# Substitutions in a minibinder against a Teredinibacter turnerae lipoprotein

A loop phenylalanine, with a leucine and another phenylalanine close by, marks the binding site on the target, a putative lipoprotein from Teredinibacter turnerae. Most of the remaining site lies on strands. All structures and binding effects here are computed estimates that experiments would have to confirm.

Target sequence: MKPKLLLLTALPAVLLSACGGGTVDSSDLKTEGIHATIRIYAVGNKTDVDVRLTAGGPNGSDVELTSDELLYATAYGNIQKLEREPQAFGLFDSYITSFTDNIPGETIDIIFMRPNDADAPESYVVVPPKVNFVSHSPTTKHSVSIDEDINVSWEKNYSGSITVNTGLSCTYMSTSNSYYFEEEITDTGSYNSFNFAELLDNELPHEDSSCSGKLRVSRIVEGVLDSHYDGGNIKIEQYAELEFNVDYYPL

Starting 68-residue minibinder: MGIFSSFKRDYKKAIKKYKKAKTKEQKYNVLKSFLFWARFWLKGSEYKEEEREKIIEERTKKLLKQLE

This is the structural model for those sequences.
Amino acid sequence: MKPKLLLLTALPAVLLSACGGGTVDSSDLKTEGIHATIRIYAVGNKTDVDVRLTAGGPNGSDVELTSDELLYATAYGNIQKLEREPQAFGLFDSYITSFTDNIPGETIDIIFMRPNDADAPESYVVVPPKVNFVSHSPTTKHSVSIDEDINVSWEKNYSGSITVNTGLSCTYMSTSNSYYFEEEITDTGSYNSFNFAELLDNELPHEDSSCSGKLRVSRIVEGVLDSHYDGGNIKIEQYAELEFNVDYYPL
Amino acid sequence: MGIFSSFKRDYKKAIKKYKKAKTKEQKYNVLKSFLFWARFWLKGSEYKEEEREKIIEERTKKLLKQLE
Repeated sequence: MKPKLLLLTALPAVLLSACGGGTVDSSDLKTEGIHATIRIYAVGNKTDVDVRLTAGGPNGSDVELTSDELLYATAYGNIQKLEREPQAFGLFDSYITSFTDNIPGETIDIIFMRPNDADAPESYVVVPPKVNFVSHSPTTKHSVSIDEDINVSWEKNYSGSITVNTGLSCTYMSTSNSYYFEEEITDTGSYNSFNFAELLDNELPHEDSSCSGKLRVSRIVEGVLDSHYDGGNIKIEQYAELEFNVDYYPL
Repeated sequence: MGIFSSFKRDYKKAIKKYKKAKTKEQKYNVLKSFLFWARFWLKGSEYKEEEREKIIEERTKKLLKQLE
């Protein structure tokens, strides 16, 4: 009998959990050791800001700021402090805030101020034009068959590319299947003849699955990240999205 | 609706389904579906395609443990 071997077996599981994350105090880090992933999401009349700070690259340990440090955003004539993810969730490893505005052409700044290390005050993006759906078929958001064609059009008011994201999630008792596809296209103002069956692969959902789908049309713009960080990037995604109940059936 | 409001709505729905589920496998699948929409859909472009399923599974196991 090897009681120590049982403990060693449990130890690899603990090490795997620790290898994927954990938290490090910012007081142990110079700014040039902090990687910043800054994502801004603009939809309708909302702009949501998500800043993930890590040590050891984009998948490193999450950085916990001290009370003396300030991470904030300015947009639309307003200032918002970013706070660690709301207490009720405990699911994000990010600092977040929101603005109740979405004004194309405006600049959003992300400012990180530190009393005992270099500041990183010079990250910014410019808000791209809104994605405004002009039409879509089917015209309802209730249900589509998995093989039903979906057509979407939007105002052509942007000279850059469009990113289309499509996703399908199916569940039945003891099974779960998820599918997604991302495509960067020239902005022709439309995305036609898509159906959710196109996302399926060799692992098909159970025949009685409940499925839901989404189609997102996005303009994604990279901004300028403050050079004091240990790399990273700042991006804004201005988007519009359709949600569906998807009726699945086996071929 | 912004992404944080959508996340909050979807989390509440997922927790209702989680509480109704009878088996640990059913609970796992509810949380996995939620996390697919919440984390990968919103931030999926940052992960390599071959790593996405592993990350969803890791996060789902973590969330399941937190709710036990």

Each round is compared with the baseline, the best design so far.

## Round 1: F4L+E25H

In binder helix 1, Phe4 lies against target Asp48, Val49 and Ile96, with a backbone hydrogen bond to Asp48. In helix 2, Glu25 grazes target Met173 and Ser174. Would F4L+E25H be worth keeping?

Result: No, predicted binding declines sharply, and the baseline stays. The variant cannot be placed reliably on the target. Lost aromatic packing is a plausible cause, but the two substitutions cannot be separated.

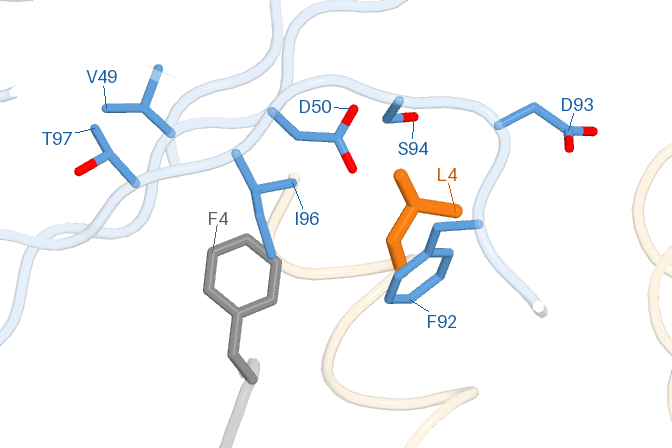
F4L overlaid on the earlier pose, with the old side chain gray, the new one orange and target residues, including Val49 and Ile96, blue. Throughout, dashed lines are the polar contacts of just the one model drawn; some don't hold up in repeat predictions, and the text doesn't count them.

## Round 2: K43Y

Lys43, in binder helix 2, forms a salt bridge with target Asp50 and a hydrogen bond with Ser94. Is K43Y a gain or a loss for binding?

Result: A predicted gain, and K43Y joins the baseline. Tyr43 hydrogen-bonds to target Asp50. Its more rigid side chain may make this polar contact with less loss of freedom than lysine.

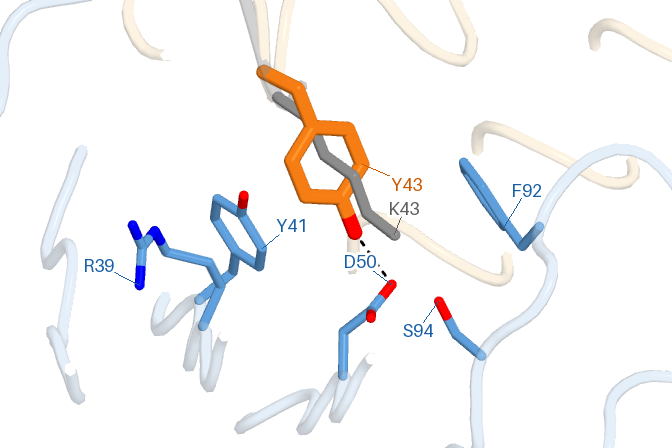
K43Y beside target Asp50 and Ser94.

## Round 3: Y43H+G44I

Binder Tyr43 hydrogen-bonds to target Asp50, while Gly44, in the following loop, brushes target Tyr180. Is Y43H+G44I likely to make the binder stickier?

Result: No, it is predicted to be far less sticky and is dropped. No dependable binding arrangement emerges. Histidine may fall short of Asp50, or isoleucine may strain a turn that needs glycine's flexibility.

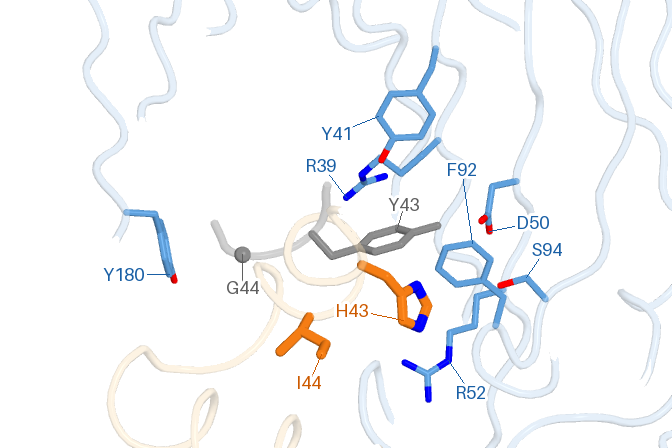
Y43H+G44I overlaid on the earlier pose, with target Asp50 and Tyr180.

## Round 4: S5E

Ser5, in binder helix 1, has no lasting contact with the target. Is S5E an improvement or a regression?

Result: Neither; predicted binding is on par, so Ser5 stays. Glu5 forms a salt bridge with target Lys46, while binder Leu63 loses target Leu91. The changes may cancel, or the bridge may barely repay the cost of shedding water.

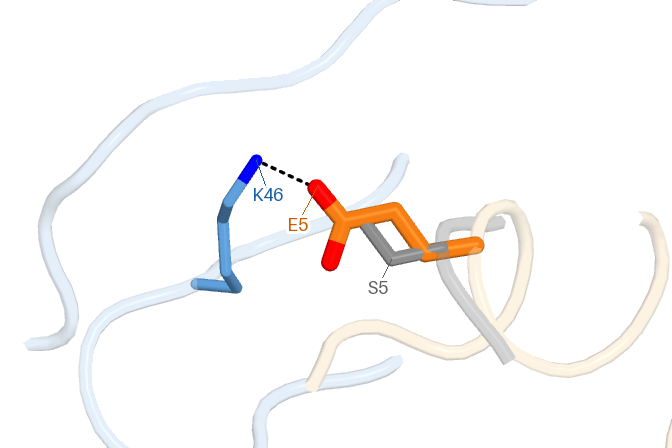
S5E beside target Lys46.

## Round 5: I3L+Y11V

In binder helix 1, Ile3 rests on target Tyr41 and Asp48, with a backbone hydrogen bond to the latter. Binder Tyr11 touches target Phe89 and hydrogen-bonds to the Ala88 backbone. Does I3L+Y11V improve or worsen binding?

Result: It greatly worsens predicted binding and is set aside. Leu3 keeps Tyr41 and the backbone bond but loses its Asp48 packing; Val11 keeps only Phe89. Binder Phe7 also moves from target Phe89 and Phe92 to Gln87 and Ala88. Either substitution could be unsettling the fit of helix 1.

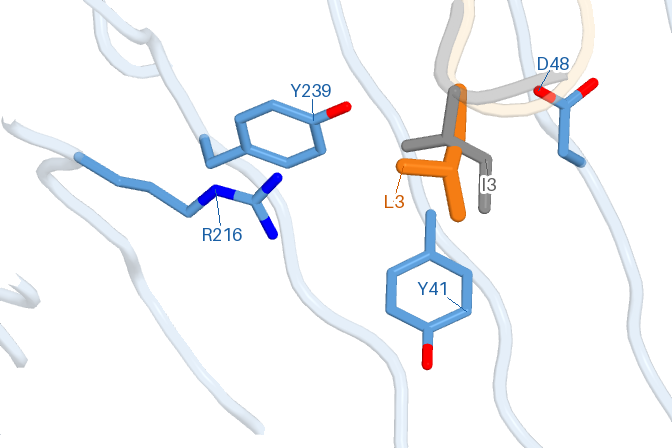
I3L beside target Tyr41 and Asp48.

## Round 6: S33N+F36K

In binder helix 2, Ser33 hydrogen-bonds to target Ser169, and Phe36 covers target Ser169, Ser178, Tyr179 and Tyr180. Would S33N+F36K be worth adopting?

Result: Yes, predicted binding improves, and both enter the baseline. The binder shifts, with Asn33 against target Ser176 and Lys36 just reaching target Tyr180. New hydrogen bonds link binder Lys17 to target Thr171 and the binder's Trp37 backbone to Tyr180. The new position may suit these hydroxyl-rich strands, though neither substitution can be credited alone.

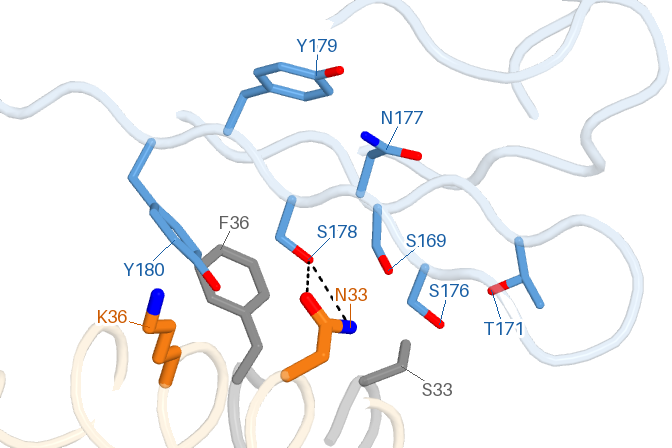
S33N+F36K with target Ser169, Ser176 and Tyr180.

## Round 7: I3W

Binder Ile3 still sits against target Tyr41 and Asp48. Is I3W a gain or a loss?

Result: A large predicted loss, so Ile3 remains. Trp3 keeps the backbone bond to Asp48 and contacts target Tyr41 and Tyr239, but the binder moves and its Trp37 loses target Tyr180. The bulky ring may fit only by displacing the rest of the interface.

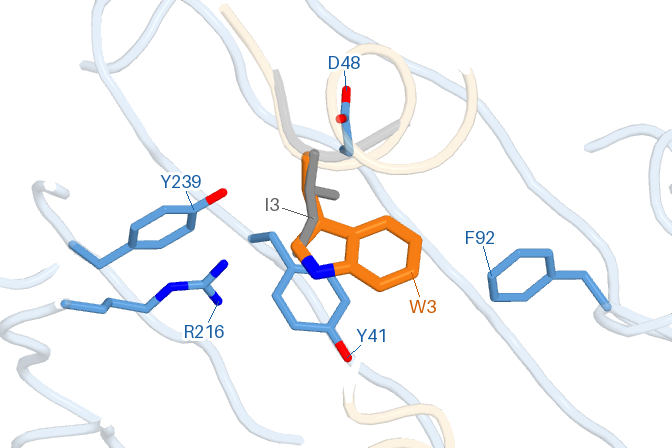
I3W with target Tyr41, Asp48 and Tyr239.

## Round 8: F7M

Phe7, in binder helix 1, leans on Phe89 in the target loop. Is F7M likely to make the binder stickier?

Result: No, computed binding is far weaker, and the baseline holds. Met7 finds no consistent partner, the binder shifts, and its Trp37 and Phe40 both lose target Tyr180. Methionine may be too flexible to brace the loop.

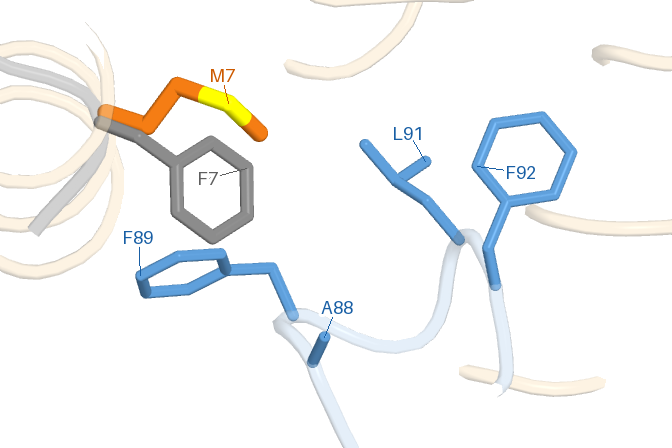
F7M with target Phe89, Leu91 and Phe92.

## Round 9: F7I

The baseline again offers binder Phe7 to target Phe89. Is F7I an improvement or a regression?

Result: A predicted improvement, which is carried forward. Ile7 contacts both target Phe89 and Phe92, although binder Ile55 loses target Asn59. A compact, branched side chain may nestle against these rings better than phenylalanine or flexible methionine.

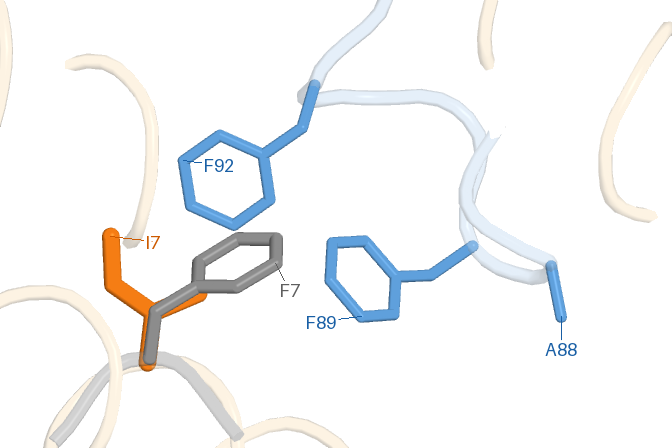
F7I with target Ala88, Phe89 and Phe92.

## Round 10: R39H

Arg39, in binder helix 2, now only skims target Leu91. Does R39H improve or worsen binding?

Result: It improves predicted binding and joins the baseline. His39 settles against Leu91. Binder Lys36, Trp37 and Ser45 gain packing with target Tyr180, Ser178 and Glu182, respectively, while Trp37 stops packing against Tyr180. A small ring probably suits the hydrophobic leucine better than a long, charged chain.

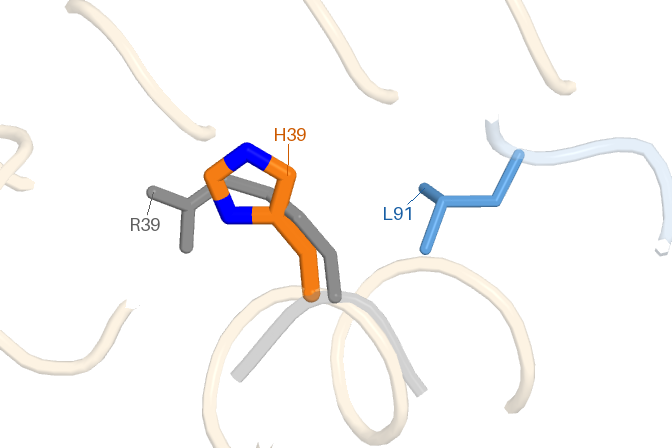
R39H beside target Leu91.

## Round 11: W37Y+F40V

In binder helix 2, Trp37 lies across target Gly167, Leu168, Ser169 and Ser178. Binder Phe40 meets target Asn165, Tyr180, Phe181 and Glu182. Would W37Y+F40V be worth keeping?

Result: No, predicted binding declines, so neither is kept. Tyr37 retains most of its packing and hydrogen-bonds to the target's Leu168 backbone, but Val40 reaches only Tyr180. Binder Arg52 also loses that tyrosine. Reduced coverage of the strands may be responsible, with each substitution's share unknown.

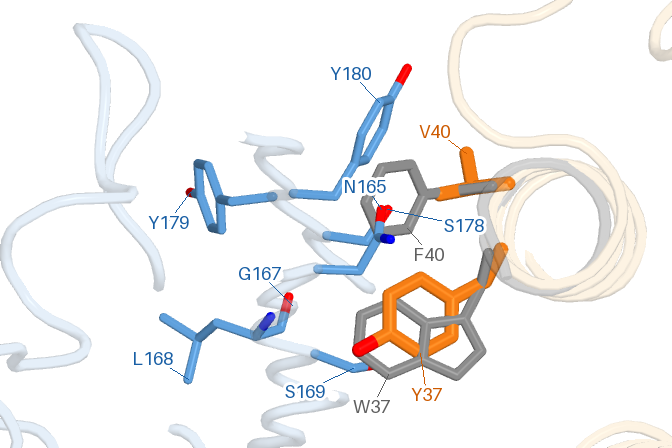
W37Y+F40V with target Gly167, Leu168 and Tyr180.

## Round 12: W37E

Binder Trp37 covers the target strand from Gly167 to Ser169, plus Ser178. Is W37E a gain or a loss?

Result: A predicted loss, and Trp37 stays. Glu37 hydrogen-bonds to target Ser169 and touches Tyr180, while binder Lys17 loses target Thr171. One polar bond apparently cannot replace a broad ring over the space beside a glycine.

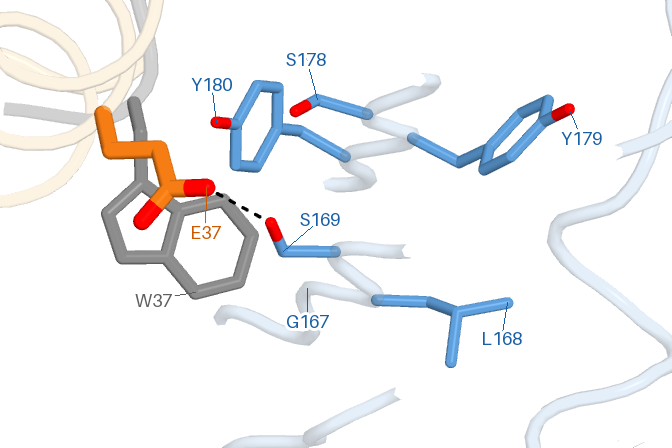
W37E with target Gly167, Ser169 and Tyr180.

## Round 13: H39V

Binder His39 rests against target Leu91. Is H39V likely to make the binder stickier?

Result: No, it is expected to be less sticky, so His39 remains. Val39 still contacts Leu91, but binder Phe40 and Ser45 lose target Glu182, and binder Trp37 trades target Ser178 for Tyr180. Hydrophobicity alone seems insufficient; histidine's shape may position helix 2 better than valine or arginine.

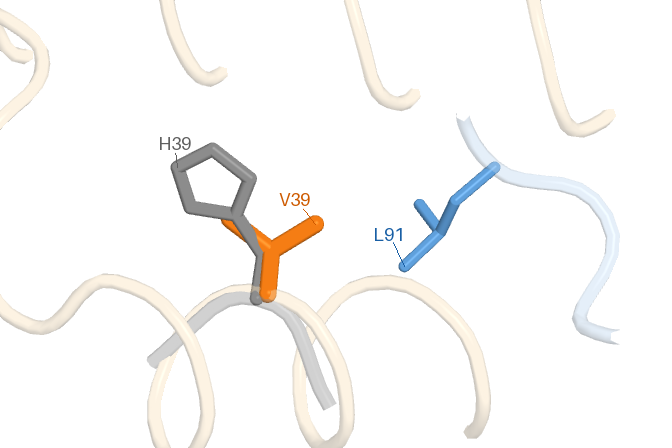
H39V beside target Leu91.

## Round 14: F4W

Binder Phe4 contacts target Asp48, Val49, Asp50 and Ile96. Is F4W an improvement or a regression?

Result: Neither; computed binding is about equal, and Phe4 stays. Trp4 keeps the backbone bond to Asp48 and all of that packing except Val49. This patch seems to accept a larger ring without rewarding it.

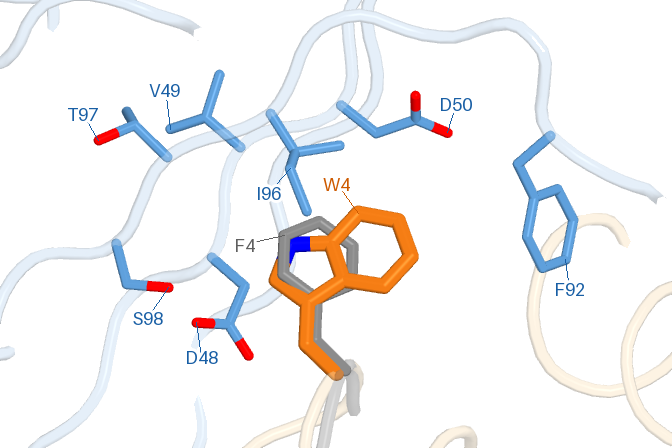
F4W with target Asp48, Val49, Asp50 and Ile96.

## Round 15: R59N

Arg59, in binder helix 3, forms a salt bridge with target Asp62, touches Leu91 and hydrogen-bonds to its backbone. It also lies near the target's positively charged Arg52. Does R59N improve or worsen binding?

Result: Neither; the prediction looks neutral, and Arg59 stays. Asn59 keeps only the Leu91 packing. Relief from charge repulsion may offset the lost polar bonds.

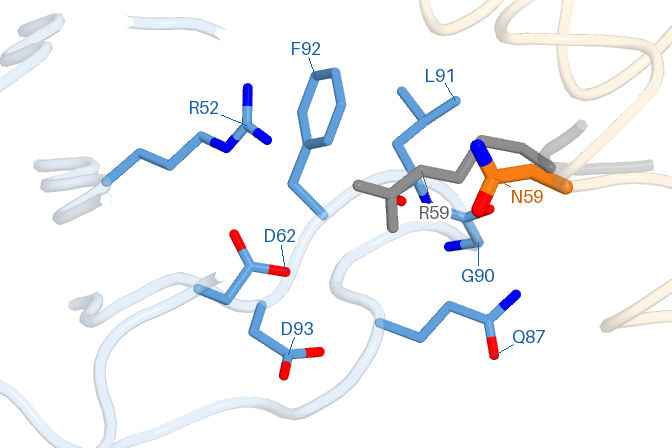
R59N with target Arg52, Asp62 and Leu91.

## What this target wants from a binder

The best design carries F7I+S33N+F36K+R39H+K43Y. It has a confidently modelled interface and is predicted to bind far better than the start.

Final sequence: MGIFSSIKRDYKKAIKKYKKAKTKEQKYNVLKNFLKWAHFWLYGSEYKEEEREKIIEERTKKLLKQLE

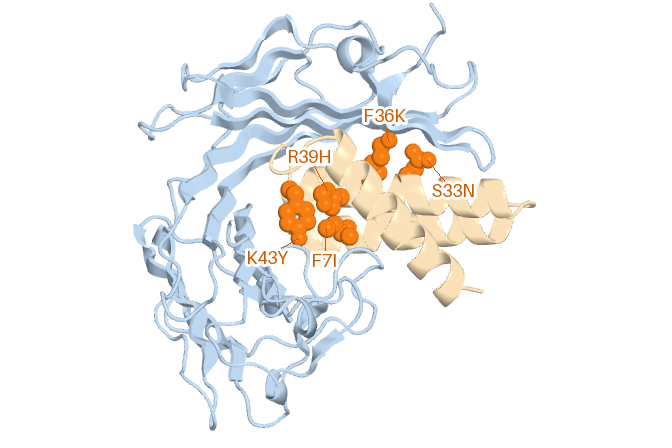
The final complex, with the target pale blue, the binder pale orange and side chains that differ from the start as orange spheres.

In binder helix 1, the predictions favor isoleucine at position 3 against target Tyr41, an aromatic ring at 4 near target Ile96, and isoleucine at 7 against target Phe89.

In helix 2, they favor large aromatics at 37 and probably 40 to cover the strands, and histidine at 39 against target Leu91. Polar Asn33 and Lys36 are supported as a pair. Tyrosine is preferred to lysine at 43, although its bond to target Asp50 is not evident in the final model.

The predictions argue against tryptophan at 3, methionine at 7, glutamate at 37 and valine at 39. F4L+E25H, Y43H+G44I, I3L+Y11V and W37Y+F40V are disfavored as pairs. Adding a salt bridge at 5 or removing one at 59 changes predicted binding little, suggesting that well-fitted side chains deserve attention first.